# Tuning a helical minibinder against an anti-sigma factor antagonist

Our target is an anti-sigma factor antagonist from Thermodesulfobacteriota: MDITCTLSNNRALVGLSGRMDAVTAPAFEQHCESLITQGTTAVIADMSGLEYISSAGLRSILSSAKKLRTAGGNLSFCGMTGMVDEVFRVSGFFKMFRVFATKDEALAE

We start from this 74-residue minibinder: NIEGLSTEELEELARILRREMRELEGRVFERMPDYMSDDEVFRKISALLKIIAPLLDLYQATRREIRRNRRRNN

Structure prediction before any mutation:
């Protein structure tokens, strides 16, 4: 799994590509923890490059979202398609998280 | 194991798995008060993930096998 990051207006746009599972999800958690330490707590996860997410990946996203909220920020998502979108729906994630169709829409907030 | 199933059987399995996961999601959130704290929602999502994890993994494997079958028929 590859992670990219662009900082703008005290927000981080974090691009995810490949597969998020028990092996790769810790990198996302560590990246979010680093952002918190640097003072950036508003995070947008761009999911457009993510092809797969396991239940362990979802737990890691949930854990990171809780840490960001505890630090006074939030986690939102954009660009979800296909199976990842369905997985978020059946996991109940849409009941808690803002999800935007595109990164431009997420950034316009 | 899903590798011996026909495309029609795999499609039926995927429908059943999605329906079961959506029903479990509905049960976890069935008694939502007018307002639910973020902590309570986090707890419900966490509980749901524990329950649906094997269904989720099988669902995704099933969907992958359907795509493989469709590519072989081209």
């Amino acid at each position: 799994m590859d992670i990219t990051c662009t900082l703008s207006n005290n927000r981080a746009l974090v691009g995810l590509s490949g597969r998020m599972d028990a092996v790769t999800a810790p990198a996302f958690e560590q990246h979010c923890e680093s952002l918190i330490t640097q003072g950036t707590t508003a995070v947008i996860a761009d999911m457009s490059g993510l092809e797969y997410i396991s239940s362990a990946g979802l737990r890691s996203i949930l854990s990171s979202a809780k840490k960001l909220r505890t630090a006074g920020g939030n986690l939102s998502f954009c660009g979800m398609t296909g199976m990842v979108d369905e997985v978020f729906r059946v996991s109940g994630f849409f009941k808690m998280f803002r999800v935007f169709a595109t990164k431009d829409e997420a950034l316009a907030e | 194991n899903i590798e011996g199933l026909s495309t029609e059987e795999l499609e039926e399995l995927a429908r059943i798995l999605r329906r079961e996961m959506r029903e479990l999601e509905g049960r976890v959130f069935e008694r939502m008060p007018d307002y639910m704290s973020d902590d309570e929602v986090f707890r419900k999502i966490s509980a749901l993930l524990k329950i649906i994890a094997p269904l989720l993994d099988l669902y995704q494997a099933t969907r992958r096998e359907i795509r493989r079958n469709r590519r072989r028929n081209n």

Consider the site, which is mostly helical. The target offers a hydrophobic stretch, including Leu58, Leu62, Val87, Val90, Phe93 and Met96, with Lys66 and Arg69 toward one end and Tyr52 and Met83 toward the other. The binder lays its second helix along this surface, while its first helix reaches the target's Glu86, Val90 and Lys95. Every structure here, and every gain, loss or tie in binding, is computed rather than measured.

## 1. Y59W + Q60N

Computed binding goes up with Y59W + Q60N. On the binder's second helix, Tyr59 only grazes target Glu86, whereas the larger Trp59 rests against Glu86, Val87 and Val90. Binder Asn60 keeps the hydrogen bond to the target's Ile53 backbone but lets go of Met83 and Val87. The indole's broader coverage plausibly explains the gain, though we cannot separate the mutations. We carry both forward.

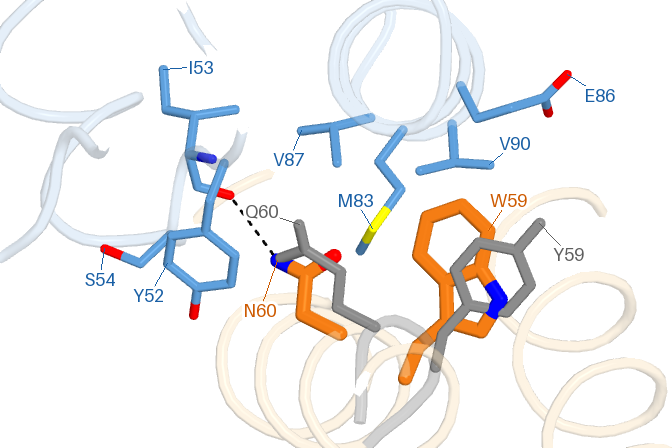
Y59W and Q60N beside target Tyr52, Ile53, Glu86, Val87 and Val90, with old side chains gray, new ones orange and target residues blue. In every panel, a dashed line is a polar contact in that particular model; the text follows the consensus of the predictions, so the two can differ.

## 2. L48S + L49I

The calculation disfavors L48S + L49I. Binder position 48 trades packing against target Ser91 for a hydrogen bond to its backbone. Binder Ile49 still meets target Leu58 and Arg59, and adds Phe93. Perhaps these gains cannot repay the lost nonpolar bulk, or the removal of two helix-friendly leucines.

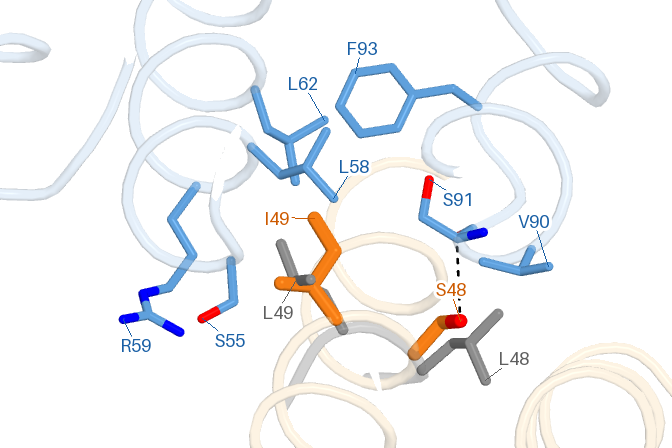
L48S and L49I near target Leu58, Arg59, Ser91 and Phe93.

## 3. F42D + R63M

With F42D + R63M, computed binding goes down. Binder Asp42 forms a salt bridge with target Arg69, but gives up the ring's packing against Leu62 and Lys66. Binder Met63 keeps target Met83 and loses Glu86. The new charge pair apparently fails to offset these losses.

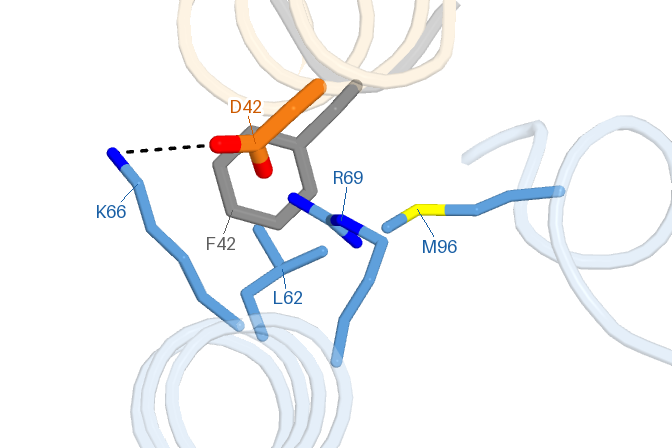
F42D among target Leu62, Lys66, Arg69 and Met96.

## 4. D39S + I52R

D39S + I52R is strongly disfavored by the calculation, and the mutant cannot be placed reliably on the target. Beforehand, binder Asp39 pairs with target Arg69, and binder Ile52 sits against target Ser91. We might suspect the long, charged arginine in a packed position, but we have no contacts to confirm that.

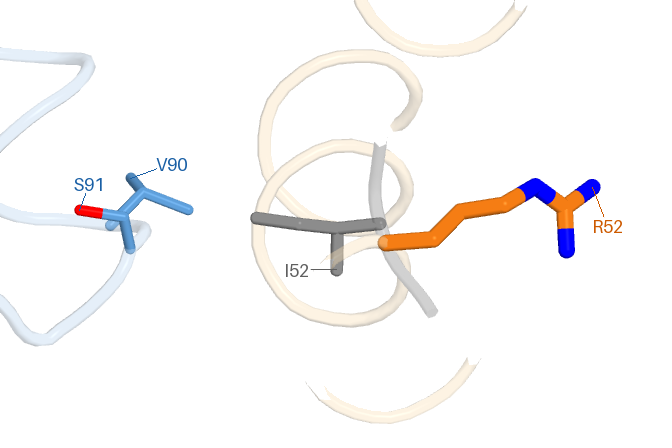
I52R beside target Val90 and Ser91.

## 5. F29N + F42Y

F29N + F42Y lowers computed binding. Binder Tyr42 retains the phenylalanine's packing and adds a hydrogen bond to the target's Ala65 backbone. On the first helix, however, Asn29 hardly reaches target Lys95, where Phe29 used to lean. That loss may be responsible, along with a broken salt bridge between binder Asp39 and target Arg69.

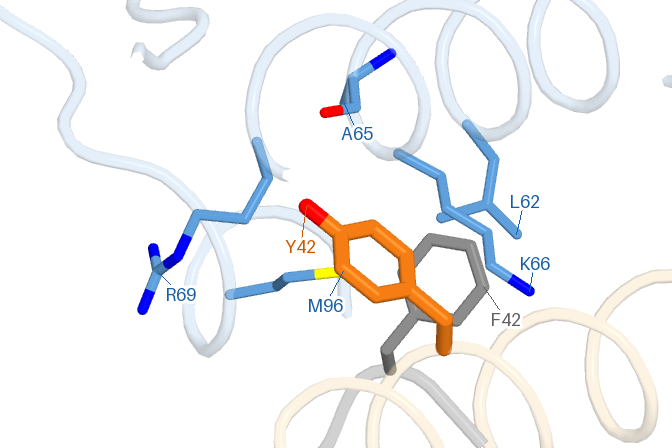
F42Y with target Leu62, Ala65, Lys66 and Met96.

## 6. E25R + N60Q

For E25R + N60Q, computed binding is about unchanged. Binder position 25 exchanges its salt bridge to target Lys95 for packing against Gly92 and a hydrogen bond to the Arg89 backbone. Binder Gln60 recovers target Met83 and Val87, while binder Arg67 leaves that methionine. These trades seem to balance, and we keep neither mutation.

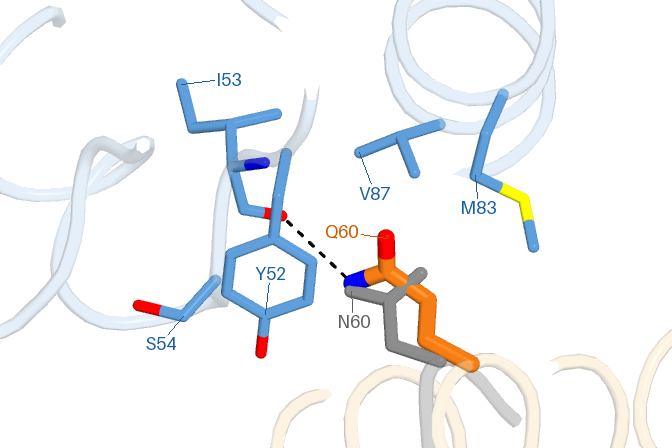
N60Q near target Tyr52, Ile53, Met83 and Val87.

## 7. D57G + R67A

Computed binding falls with D57G + R67A. Binder Asp57 hydrogen-bonds to both the side chain and backbone of target Ser55, and binder Arg67 lies against target Met83. Neither small replacement holds a lasting contact, and glycine may also loosen the helix.

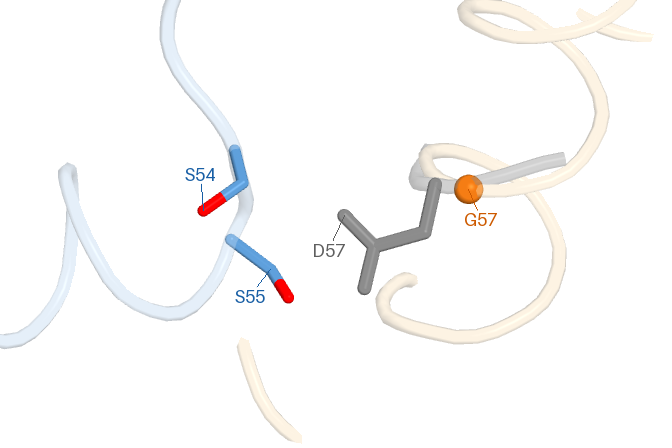
D57G beside target Ser54 and Ser55.

## 8. D39N + F42Y

The calculation is indifferent to D39N + F42Y, so we leave both behind. Binder Asn39 holds target Arg69 through a hydrogen bond instead of a salt bridge, and Tyr42 packs as phenylalanine does. Since tyrosine is tolerated here, F29N becomes the likelier liability in mutant 5.

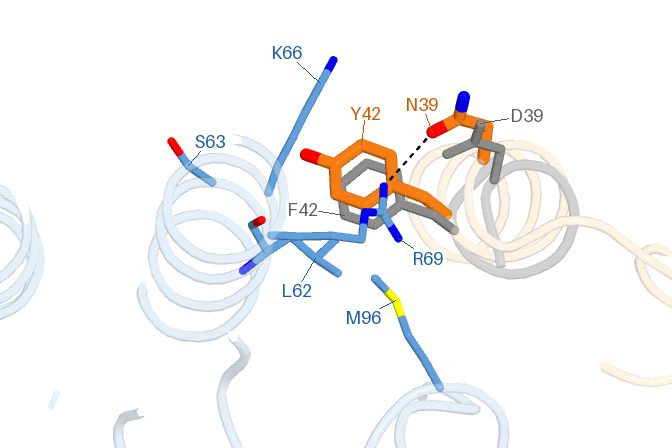
D39N and F42Y near target Leu62, Lys66, Arg69 and Met96.

## 9. S46M + L49W

S46M + L49W sends computed binding far down. Yet binder Met46 gains packing against target Arg59 and Leu62, and binder Trp49 spreads beyond the leucine's partners to target Ser55, Leu62, Ser91 and Phe93. The contacts do not explain the result, although crowding by two larger side chains is possible.

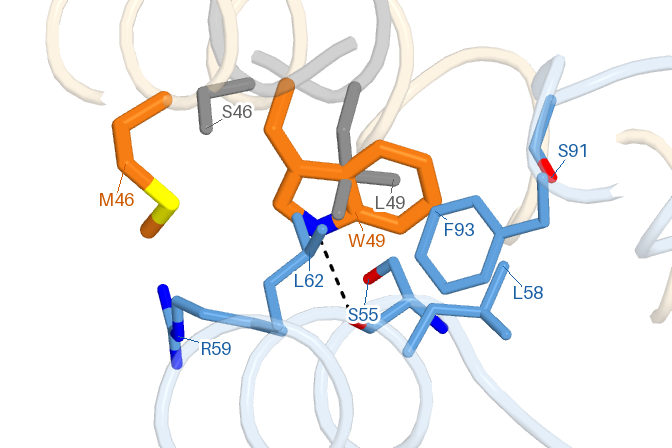
S46M and L49W among target Ser55, Leu58, Arg59, Leu62 and Phe93.

## 10. R22M + F42H

The calculation favors R22M + F42H. On the binder's first helix, Arg22 has no stable partner, but Met22 settles against target Val90, a sensible nonpolar match. Binder His42 keeps target Lys66 and Met96, and swaps packing against Leu62 for a hydrogen bond to its backbone. Either mutation could be helping, and both join the best design so far.

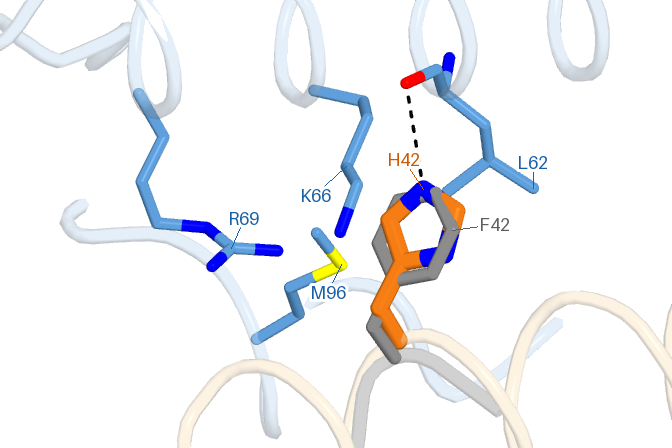
F42H beside target Leu62, Lys66 and Met96.

## 11. L49F + N60D

Computed binding drops sharply with L49F + N60D. Binder Phe49 touches target Ser55, Leu58 and Arg59, just as leucine does. Binder Asp60 hydrogen-bonds to target Tyr52 but loses the Ile53 backbone, possibly because aspartate lacks the amide's hydrogen donor. Binder His42 and Asp57 also lose their hydrogen bonds to the target backbone, suggesting a less well seated helix.

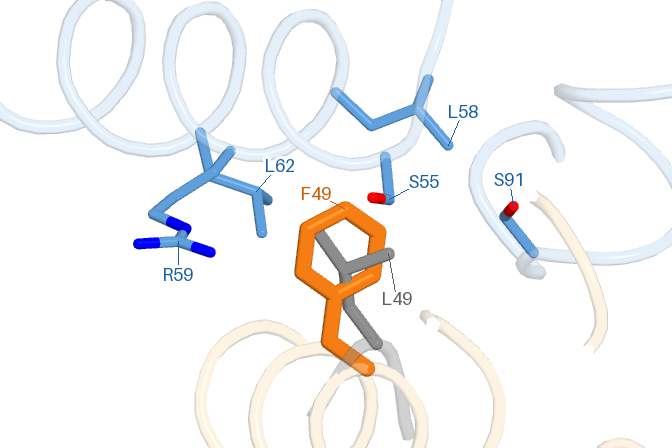
L49F against target Ser55, Leu58 and Arg59.

## 12. I45R + A53V

The calculation heavily disfavors I45R + A53V and gives no trustworthy arrangement for the complex. Binder Ile45 normally nestles among target Leu62, Gly92, Phe93 and Met96, a nonpolar setting that probably suits arginine poorly. Binder Ala53 only brushes target Ser55 and Arg59, though a larger valine there could contribute too.

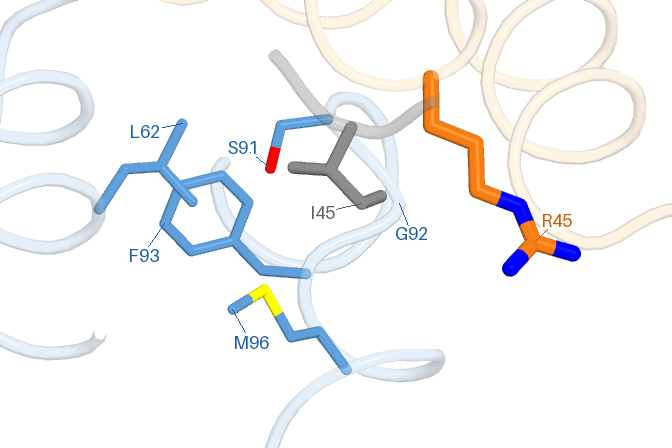
I45R, laid onto the earlier design's pose, among target Leu62, Gly92, Phe93 and Met96.

## 13. L49M + D57G

With L49M + D57G, computed binding goes down steeply. Binder Met49 leaves target Arg59 for Val87, and Gly57 again forfeits the hydrogen bonds to target Ser55. The binder shifts, shedding contacts with target Leu62, Arg69 and Lys95. Together, Leu49 and Asp57 may help keep the second helix in position.

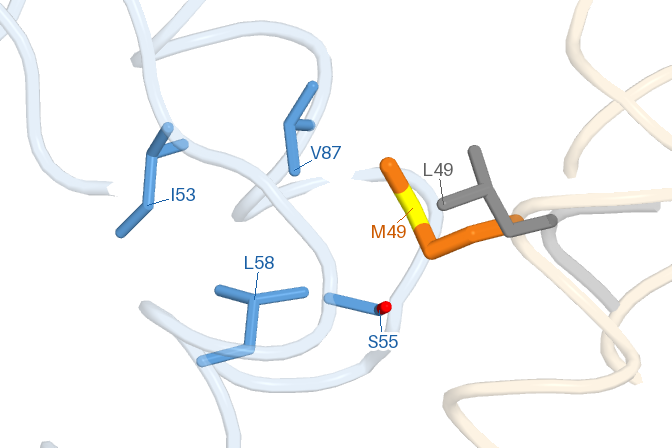
L49M near target Ser55, Leu58 and Val87, with the old binder laid onto the new pose.

## 14. F29M + L56I

F29M + L56I leaves computed binding roughly level, and neither is adopted. Binder Met29 preserves the packing against target Lys95. Binder Ile56 only skims target Ser55 and Val87, where leucine sits closer, but binder Glu25 gains packing against target Gly92 and Lys95, perhaps compensating.

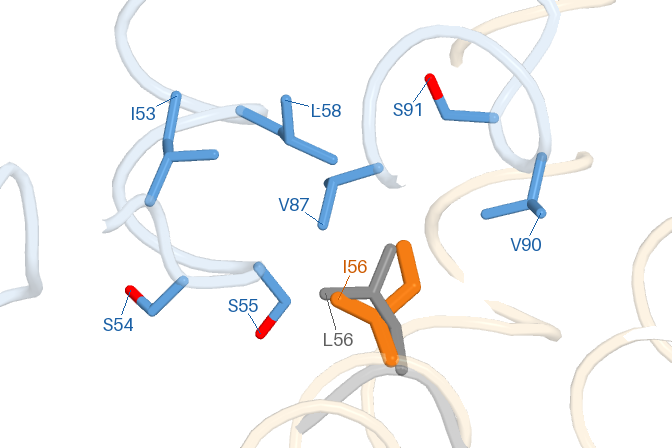
L56I near target Ser55, Leu58, Val87 and Val90.

## 15. F29Y + L49E

F29Y + L49E is disfavored by the calculation, by a wide margin, and no dependable complex emerges. Binder Tyr29 retains a ring that could still meet target Lys95. The likelier problem is binder Glu49, which puts a charge where leucine packs against target Leu58, even with Arg59 nearby.

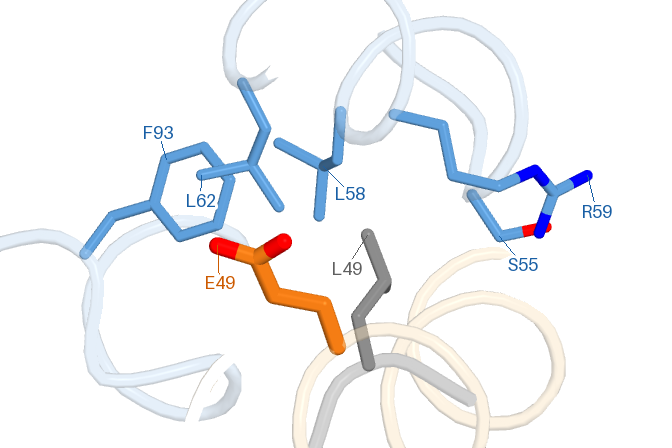
L49E, laid onto the earlier design's pose, near target Ser55, Leu58 and Arg59.

## 16. E25K + R64L

Computed binding rises with E25K + R64L. Binder Lys25 gives up the salt bridge to target Lys95, instead meeting Gly92 and hydrogen-bonding to the Arg89 backbone. Binder Leu64 removes a positive charge near target Arg19, keeps Tyr52 and adds Met83. Arg25 makes the same trade in mutant 6 without a net gain, which hints that position 64 matters more, without proving it. Both mutations go forward.

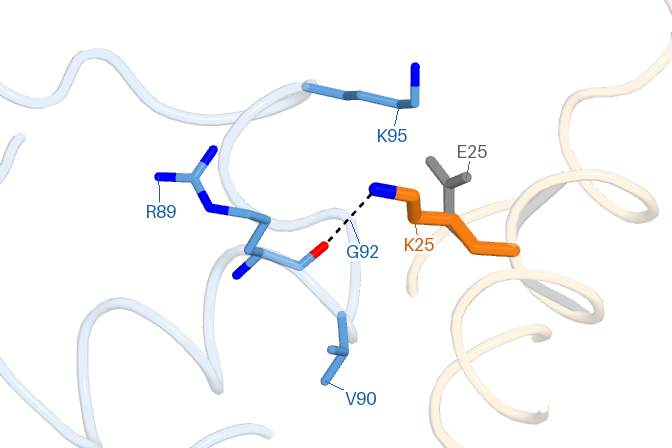
E25K beside target Arg89, Gly92 and Lys95.

## 17. N1G + D38A

N1G + D38A makes little difference to computed binding and is not retained. Binder position 1, in a loop, has no persistent target contact either way. Binder Ala38 still touches target Arg69, so the aspartate's charge appears dispensable.

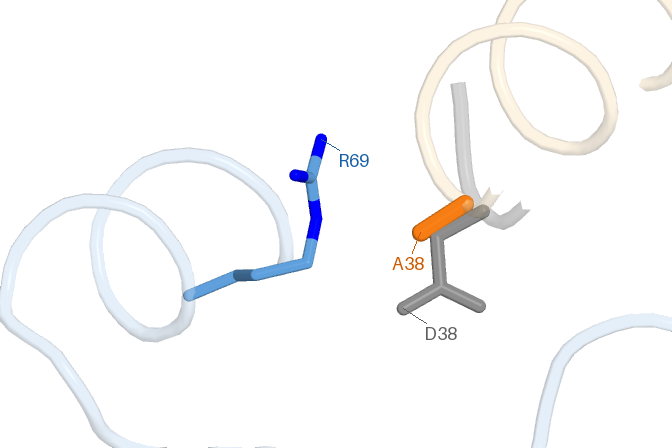
D38A beside target Arg69.

## 18. S6T + D39E

The calculation shows no real preference for S6T + D39E, so the best design so far stands. Binder loop position 6 remains without a target partner. Binder Glu39 loses the salt bridge to target Arg69, and binder His42 its hydrogen bond to target Leu62, suggesting that neither is essential.

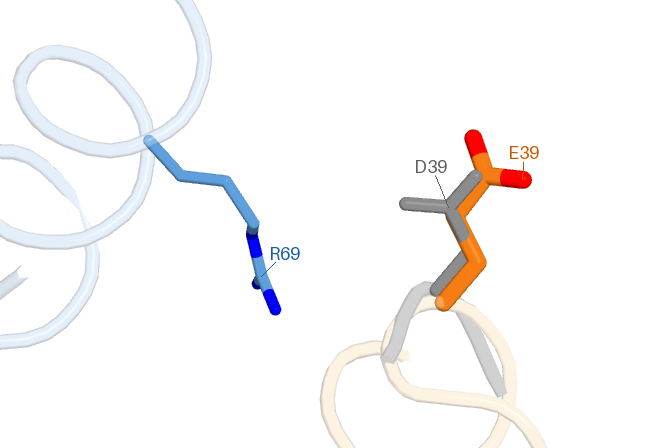
D39E near target Arg69.

## 19. D38A + S46T

Computed binding holds steady with D38A + S46T, and we keep neither. Binder Ala38 again maintains contact with target Arg69, while Thr46, like serine, only grazes target Leu62. Small side chains seem acceptable at both positions.

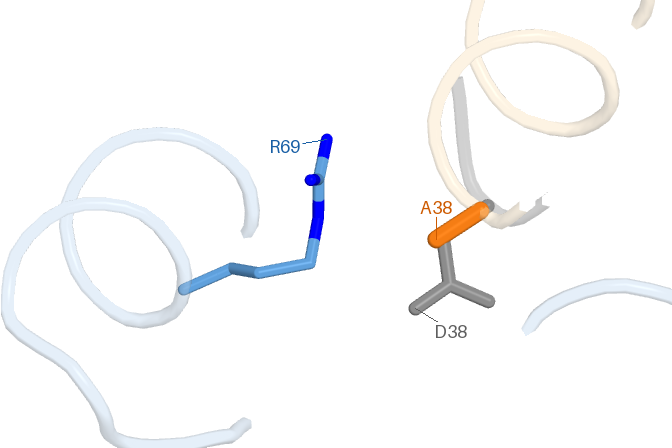
D38A shown with target Arg69.

## What this target wants

The best design overall carries R22M + E25K + F42H + Y59W + Q60N + R64L, with a confidently modelled interface and computed binding far above the start: NIEGLSTEELEELARILRREMMELKGRVFERMPDYMSDDEVHRKISALLKIIAPLLDLWNATRLEIRRNRRRNN

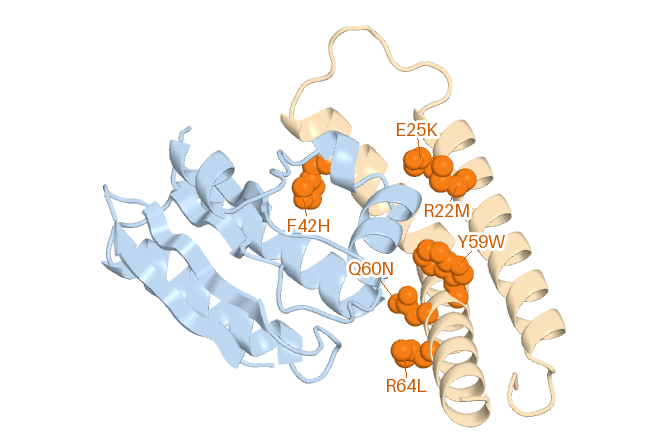
The final complex, with the target pale blue, the binder pale orange and side chains that differ from the start as orange spheres.

So what do the predictions favor? At the center, they favor aliphatic side chains on the binder's second helix: Ile45, Leu48, Leu49, Ile52, and leucine or isoleucine at 56. Every mutant replacing Leu49 fares worse, although each carries a second mutation.

Around that core, they favor hydrogen bonds from binder Asp57 to target Ser55, and from an amide at 60 to the target's Ile53 backbone. They prefer a ring at binder position 42, and phenylalanine or methionine at 29. They also favor broader nonpolar coverage, with binder Trp59 and Met22 against target Val90, and binder Leu64 against target Tyr52 and Met83. Binder Lys25 can reach the target's Arg89 backbone, while the acidic residues facing Arg69 look negotiable.

The predictions argue against charges or extra bulk in the core and against glycine at binder position 57. A positive charge near target Arg19 is probably also best avoided.